Designing a minibinder against 3-hydroxyacyl-CoA dehydrogenase

The binder covers a largely hydrophobic surface of 3-hydroxyacyl-CoA dehydrogenase, formed by helices and flanking loops and edged with polar side chains. It has 64 residues and two helices, and its first helix makes most of the contacts. Every structure and outcome described here comes from computer prediction, not from measurement.

Target sequence: MRTLTKVVHNFYRDTPGFIVNRLLVPYLVESVRLIERGDASPRDVDIAMKLGAGYPMGPFELLDYVGLDTTKFIMDGWHEKFPDNPLFNTSEKLTKLVEEGKLGVKSGEGFYSYKK

Starting binder: MSKEDIIRVLRMIISFLEEAIYQADEELEEDGISEDEEEYLEEAKEKLEDRKEEIEEEIEEAEQ

Predicted starting complex, target first:
Amino acid sequence: MRTLTKVVHNFYRDTPGFIVNRLLVPYLVESVRLIERGDASPRDVDIAMKLGAGYPMGPFELLDYVGLDTTKFIMDGWHEKFPDNPLFNTSEKLTKLVEEGKLGVKSGEGFYSYKK
Amino acid sequence: MSKEDIIRVLRMIISFLEEAIYQADEELEEDGISEDEEEYLEEAKEKLEDRKEEIEEEIEEAEQ
Repeated sequence: MRTLTKVVHNFYRDTPGFIVNRLLVPYLVESVRLIERGDASPRDVDIAMKLGAGYPMGPFELLDYVGLDTTKFIMDGWHEKFPDNPLFNTSEKLTKLVEEGKLGVKSGEGFYSYKK
Repeated sequence: MSKEDIIRVLRMIISFLEEAIYQADEELEEDGISEDEEEYLEEAKEKLEDRKEEIEEEIEEAEQ
């Protein structure tokens, strides 16, 4: 229990940055899972969240700005710490895009294309 | 997006990068980490810190 207690203590922080990340990272990865199921396109999801929830940027636009590799790195770390929590399950599509070097704006392509 | 929306998104990106750096630091402190894992994590952390600096410069430019 000491190792588990240490992990739980270090993981939960009450700063605004952690609270935003804790809610937003799973939201971003769940958005990818929605696309994996074929239920919507990235563009339709982004439009829906901007118009329906007032987000300044939709989840796939944000994924491309943050970097797919950065988001995957965070979620993989959370999944390792809490392997039984399905909220932290990874995404096969996200993993494949990262493996293909499609990292978002910084690489010129992610869910969208950013060629100059 | 407005100037304020751009800065808000950039600050969210900083927060993501800080979380990734925090996790890299946690993994580097784990008992039994191999030399290969240590080198990989240090390189990843350096790239994340470089990206964070780039985003901080973008915020400064947007605020001018």

Each mutant is compared with the parent, meaning the best design so far. Edits always refer to the binder.

Q: In the binder's first helix, Gln23 hydrogen-bonds to the backbone of target Ile74, and Glu27 lies near the like-charged target Glu80. What does Q23E/E27V do?

A: The pair is predicted to be severely damaging, and no reliable binding arrangement emerges. Val27 removes a possible repulsion, but Glu23 lacks the amide that can donate a hydrogen bond, which may matter more.

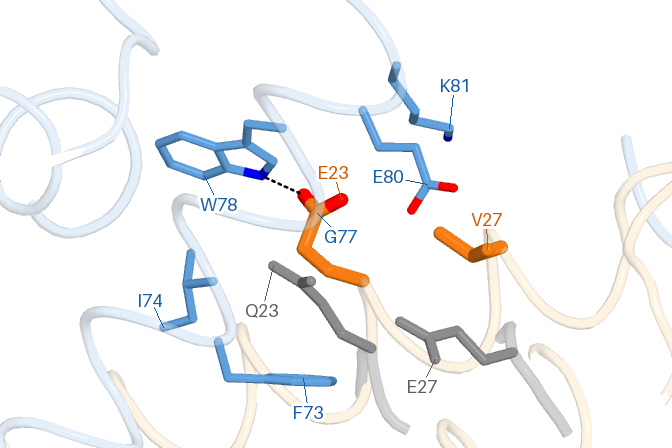
Q23E/E27V near target Phe73, Ile74 and Glu80, with old side chains gray, new ones orange and target residues blue. Throughout, dashed lines are the polar contacts of just the one model drawn; the discussion ignores those that don't recur across predictions.

Q: Binder Phe16, in the same helix, rests against target Leu24, Val25, Leu28, Val66 and Ile74, while binder Leu17 grazes target Thr70. How does F16Y/L17M fare?

A: The modelled interface deteriorates sharply, leaving the binder's placement uncertain. Tyrosine may push a hydroxyl into a greasy pocket with no partner for it, though Met17 could also contribute.

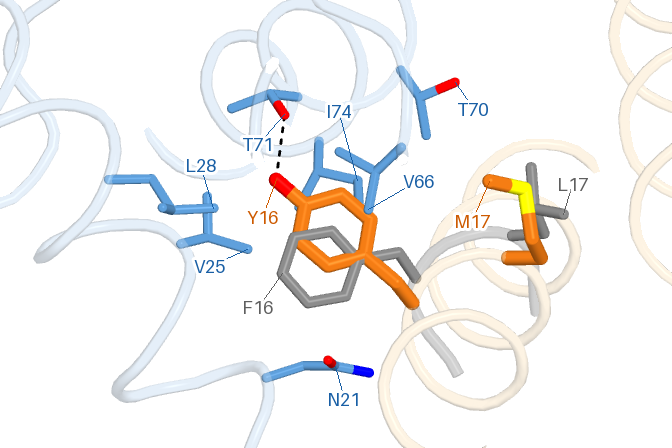
F16Y/L17M beside target Val25, Leu28, Val66 and Thr70.

Q: What about F16I/L17Y, at the same pocket-filling Phe16 and lightly engaged Leu17?

A: The modelled interface improves greatly, and this mutant becomes the parent. Ile16 meets target Leu24 and Val66, and its backbone hydrogen-bonds to target Asn21. Tyr17 lies against target Val66 and Thr70 and hydrogen-bonds to the Val66 backbone. Binder Glu26 also gains a salt bridge to target Lys81. A compact side chain at 16 may let the helix settle while Tyr17 anchors it, but the edits share the credit.

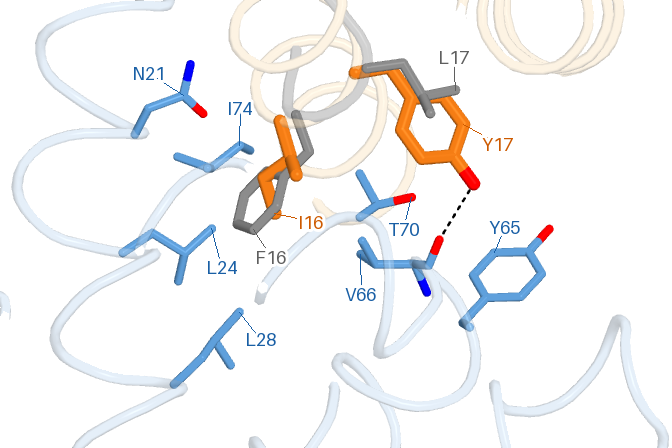
F16I/L17Y with target Asn21, Leu24, Val66 and Thr70.

Q: Binder Glu19 forms a salt bridge with target Arg13, hydrogen-bonds to Trp78 and lies against Ile74. Binder Ala24 touches target Phe73. What follows from E19L/A24G?

A: This is predicted to be damaging. Leu19 reaches target Phe11, Phe18, Asn21, Ile74 and Trp78, but its side chain makes no polar bonds. Gly24 hardly reaches target Phe73 and may loosen the helix. Touching more residues need not make a better fit.

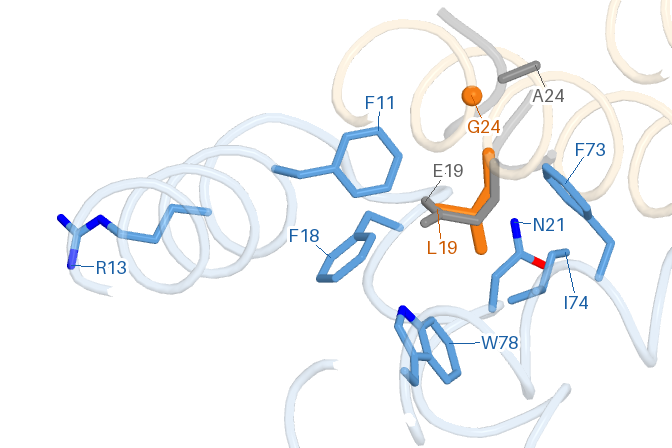
E19L/A24G near target Arg13, Phe18, Phe73 and Trp78.

Q: Glu37, in the binder's second helix, has no lasting contact with the target. Does E37R matter?

A: It is predicted to be advantageous and is carried forward. Arg37 only brushes target Phe73, so contacts do not explain the gain. Reducing the acidic binder's negative charge may help.

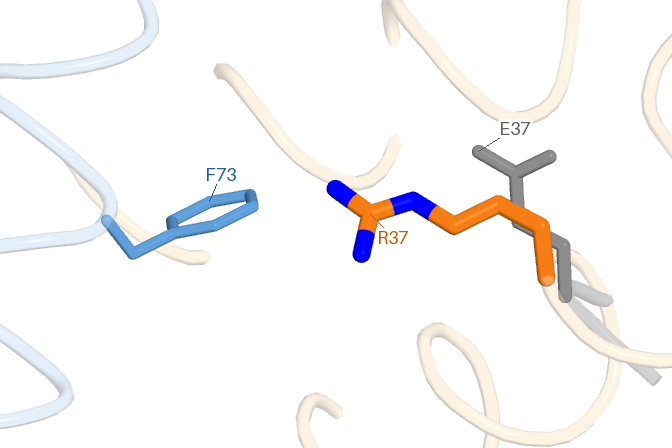
E37R beside target Phe73.

Q: Binder Tyr22, in the first helix, leans on target Arg13. What happens with Y22F?

A: The edit is predicted to be tolerated, with no clear gain, so the parent stays. Phe22 holds no persistent contact, and binder Glu19 loses its salt bridge to target Arg13. Neither that bridge nor the hydroxyl appears essential.

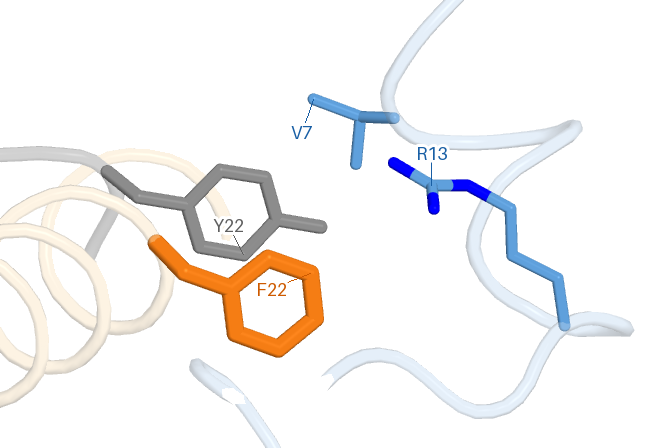
Y22F near target Val7 and Arg13.

Q: Binder Asp5 touches target Pro56, Met12 touches target Leu24, Glu26 pairs with target Lys81, and Arg37 brushes target Phe73. How does D5M/M12W/E26D/R37V compare?

A: The modelled interface deteriorates greatly. Met5 keeps its contact, and Trp12 spreads over target Leu24, Pro56 and Leu62. However, the shorter Asp26 loses the salt bridge, and Val37 discards a favorable arginine. Those losses, or crowding by tryptophan, could be responsible.

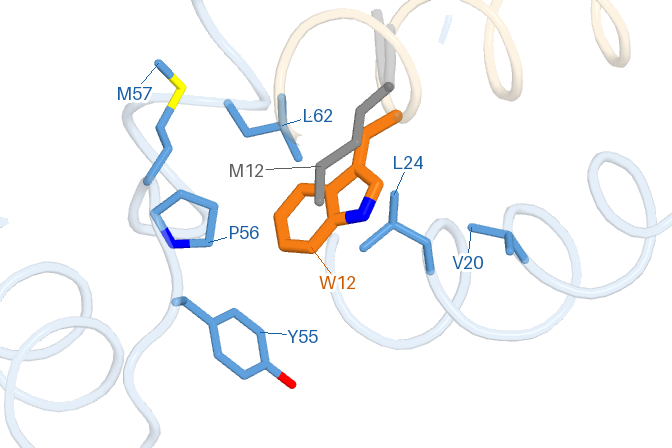
M12W among target Leu24, Pro56 and Leu62.

Q: Binder Arg8 has no stable contact, Val9 sits on target loop residues Pro56 and Met57, Glu27 grazes target Phe73, and second-helix Arg51 touches target Lys106. What does R8H/V9I/E27D/R51T bring?

A: Heavy damage is predicted. Ile9 keeps the loop contacts, His8 and Thr51 find no partner, and Asp27 only skims target Lys81. Binder Glu19 also loses its bonds to target Arg13 and Trp78. No single cause stands out, though losing the arginines makes the binder more negative.

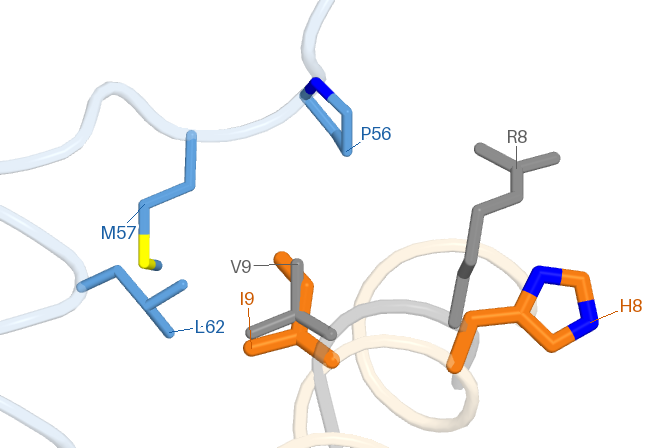
V9I/R8H near target Pro56, Met57 and Leu62.

Q: The backbone of binder Ser15 hydrogen-bonds to target Asn21, Glu19 bonds to target Arg13 and Trp78, Tyr22 touches target Arg13, and second-helix Leu41 touches target Phe73. What is the effect of S15F/E19L/Y22R/L41I?

A: The modelled interface deteriorates markedly. Phe15 adds contact with target Gly17 and Val20, but Leu19 again forfeits polar bonds, and Arg22 and Ile41 disengage. Arginine may be poorly suited to a spot beside the target's own Arg13.

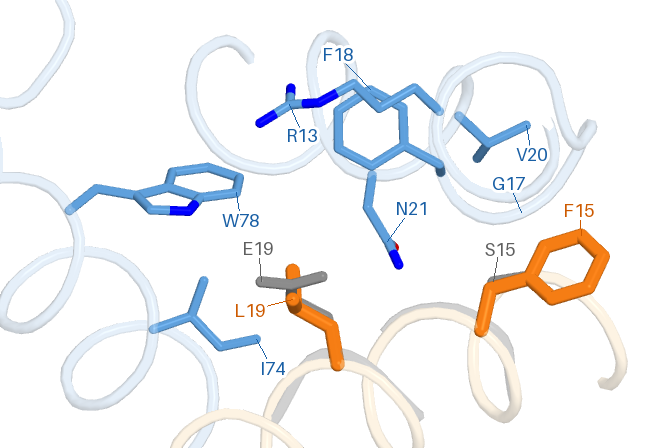
E19L/S15F with target Gly17, Val20, Asn21 and Trp78.

Q: Binder Ser15, Glu19 and Tyr22 make those same contacts, while Gln23 touches target Phe73 and hydrogen-bonds to the Ile74 backbone. How does S15N/E19Q/Y22F/Q23N perform?

A: The modelled interface improves, and this mutant is the new parent. Asn15 keeps the backbone bond to target Asn21. Gln19 hydrogen-bonds to that residue too, and lies against target Phe18, Ile74 and Trp78. Phe22 now meets target Tyr12, Arg13 and Phe18, while Asn23 retains only target Phe73. A neutral amide at 19 may suit this partly hydrophobic site. Since Y22F alone was neutral, its new contacts probably depend on the accompanying edits.

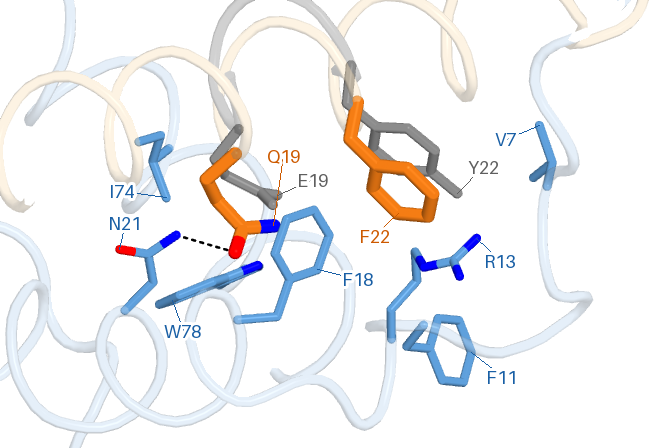
E19Q/Y22F among target Arg13, Phe18, Asn21 and Trp78.

Q: Binder Met12 rests on target Leu24, and binder Leu41 on target Phe73. What comes of M12Q/L41A?

A: The change is predicted to be damaging. Gln12 just grazes target Leu62, and Ala41 loses contact. A new salt bridge from binder Arg37 to target Glu80 apparently cannot offset the lost hydrophobic packing.

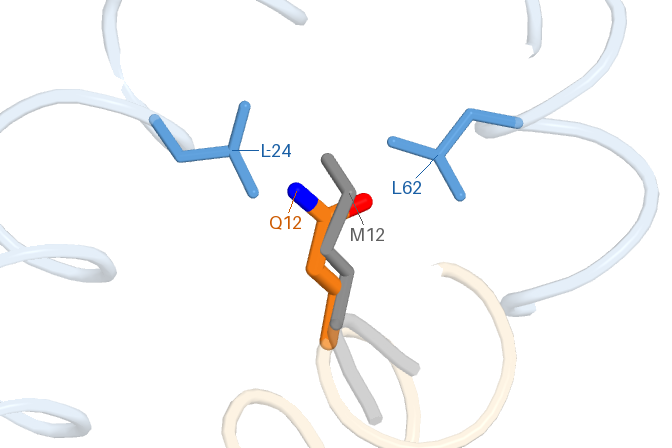
M12Q near target Leu24 and Leu62.

Q: Ala62, near the end of the binder's second helix, makes no regular contact with the target. What does A62L change?

A: It is predicted to be tolerated, and the parent is kept. The leucine is also out of the target's reach, which likely explains the neutral result.

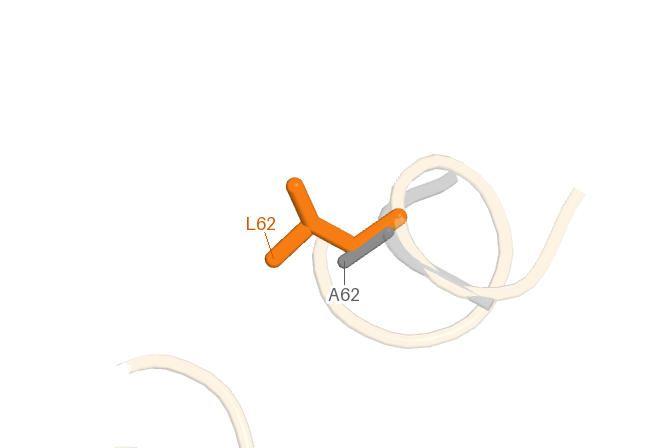
A62L, with no target residue close enough to draw.

Q: Binder Arg8 grazes target Pro56, Asn15 and Gln19 hydrogen-bond to target Asn21, and Arg37 brushes target Phe73. How does R8L/N15Q/Q19D/R37F fare?

A: It is predicted to be highly damaging, with no dependable binding geometry. Aspartate may be too short to reproduce the packing of Gln19, and the binder again becomes more negative. The individual effects cannot be separated.

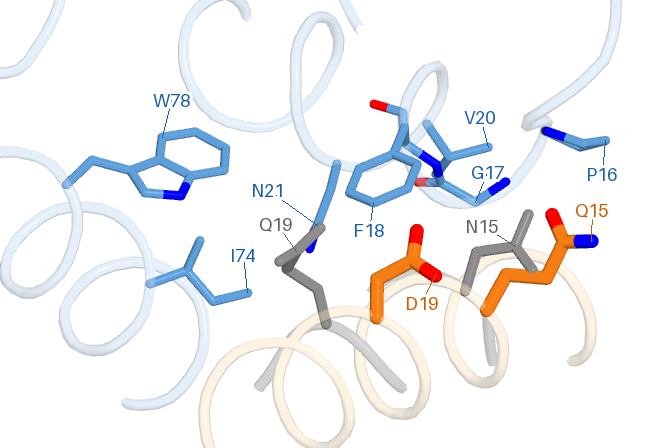
Q19D/N15Q near target Gly17, Phe18, Asn21 and Trp78.

Q: Binder Lys47, in the second helix, has no consistent partner on the target. What about K47N?

A: The modelled interface is essentially unchanged, so the edit is not adopted. Asn47 also stays clear of the target. Not every positive charge appears to matter.

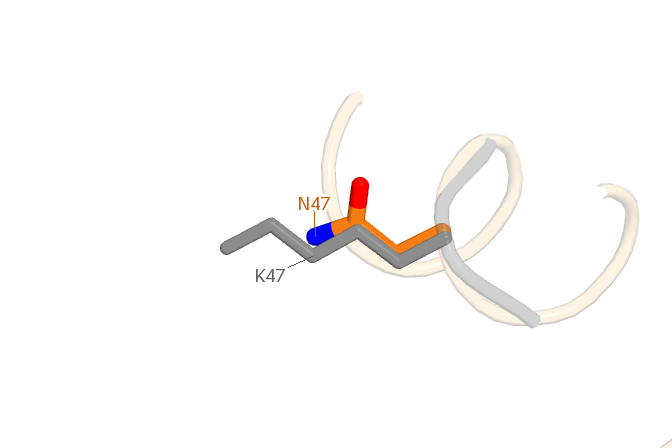
K47N, with no target residue within drawing range.

Q: In the first helix, binder Asp5 touches target Pro56, Ala20 touches target Phe73 and Ile74, Ala24 touches target Phe73, and Leu28 has no lasting target contact. What does D5E/A20S/A24P/L28A do?

A: The modelled interface deteriorates drastically, and the binder cannot be placed with confidence. Proline probably disrupts the helix, while serine puts a hydroxyl against a hydrophobic patch.

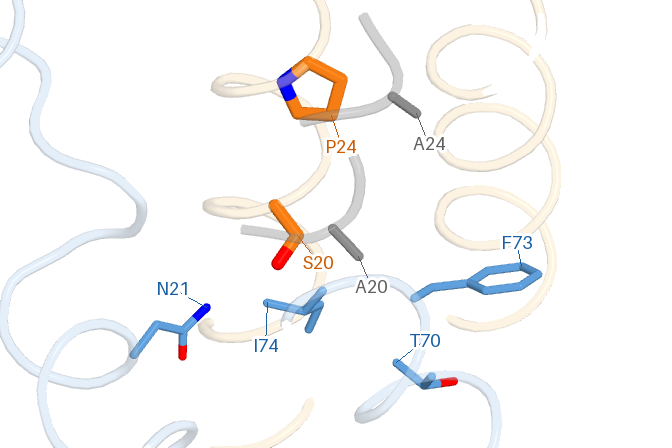
A20S/A24P beside target Phe73 and Ile74.

Q: Binder Ile13 nestles against target Leu62 and Val66, and binder Leu41 against target Phe73. What results from I13R/L41A?

A: Severe damage is predicted, and the binder shifts to a different position. Arg13 of the binder now touches target Leu24, and Ala41 skims target Tyr65. The hydrophobic site probably rejects a long, charged side chain, though L41A may contribute.

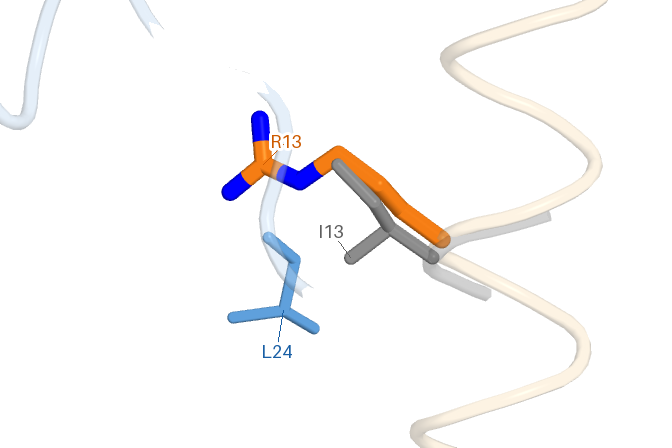
I13R near target Leu24, with the parent binder superimposed on the mutant's placement.

The best design overall carries S15N/F16I/L17Y/E19Q/Y22F/Q23N/E37R. Its interface is modelled with confidence and is predicted to be far better than the starting one.

Final binder: MSKEDIIRVLRMIINIYEQAIFNADEELEEDGISEDREEYLEEAKEKLEDRKEEIEEEIEEAEQ

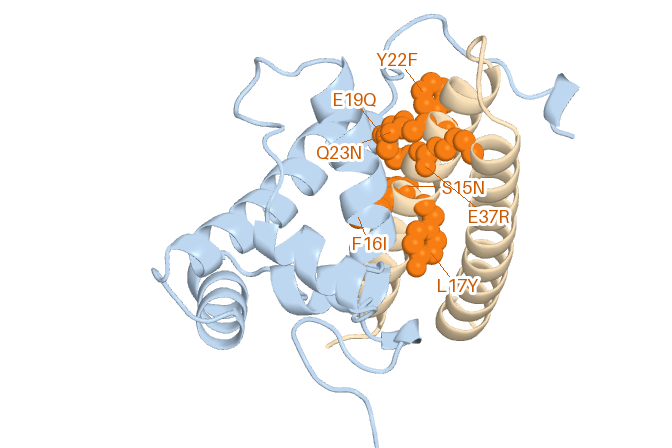
The final complex, with the target pale blue, the binder pale orange and side chains that differ from the start as orange spheres.

For this target, the predictions favor a helix with a well-fitted hydrophobic face. Binder Val9 covers target Pro56 and Met57, while Met12, Ile13 and Ile16 cover target Leu24, Leu62 and Val66. Tyrosine at 17 adds packing and a hydrogen bond to the target's Val66 backbone. Alanines at 20 and 24, supported by Leu41, fit against target Phe73.

Around that core, the predictions favor glutamine at 19 to bond with target Asn21, an aromatic ring at 22, glutamate at 26 to reach target Lys81, and arginine at 37. They disfavor polar or charged replacements at 12 and 13, tyrosine at 16, leucine or aspartate at 19, glycine or proline at 24, and shortening Leu41. Most of these preferences come from combined edits, so they are firmer for the combinations than for any single residue.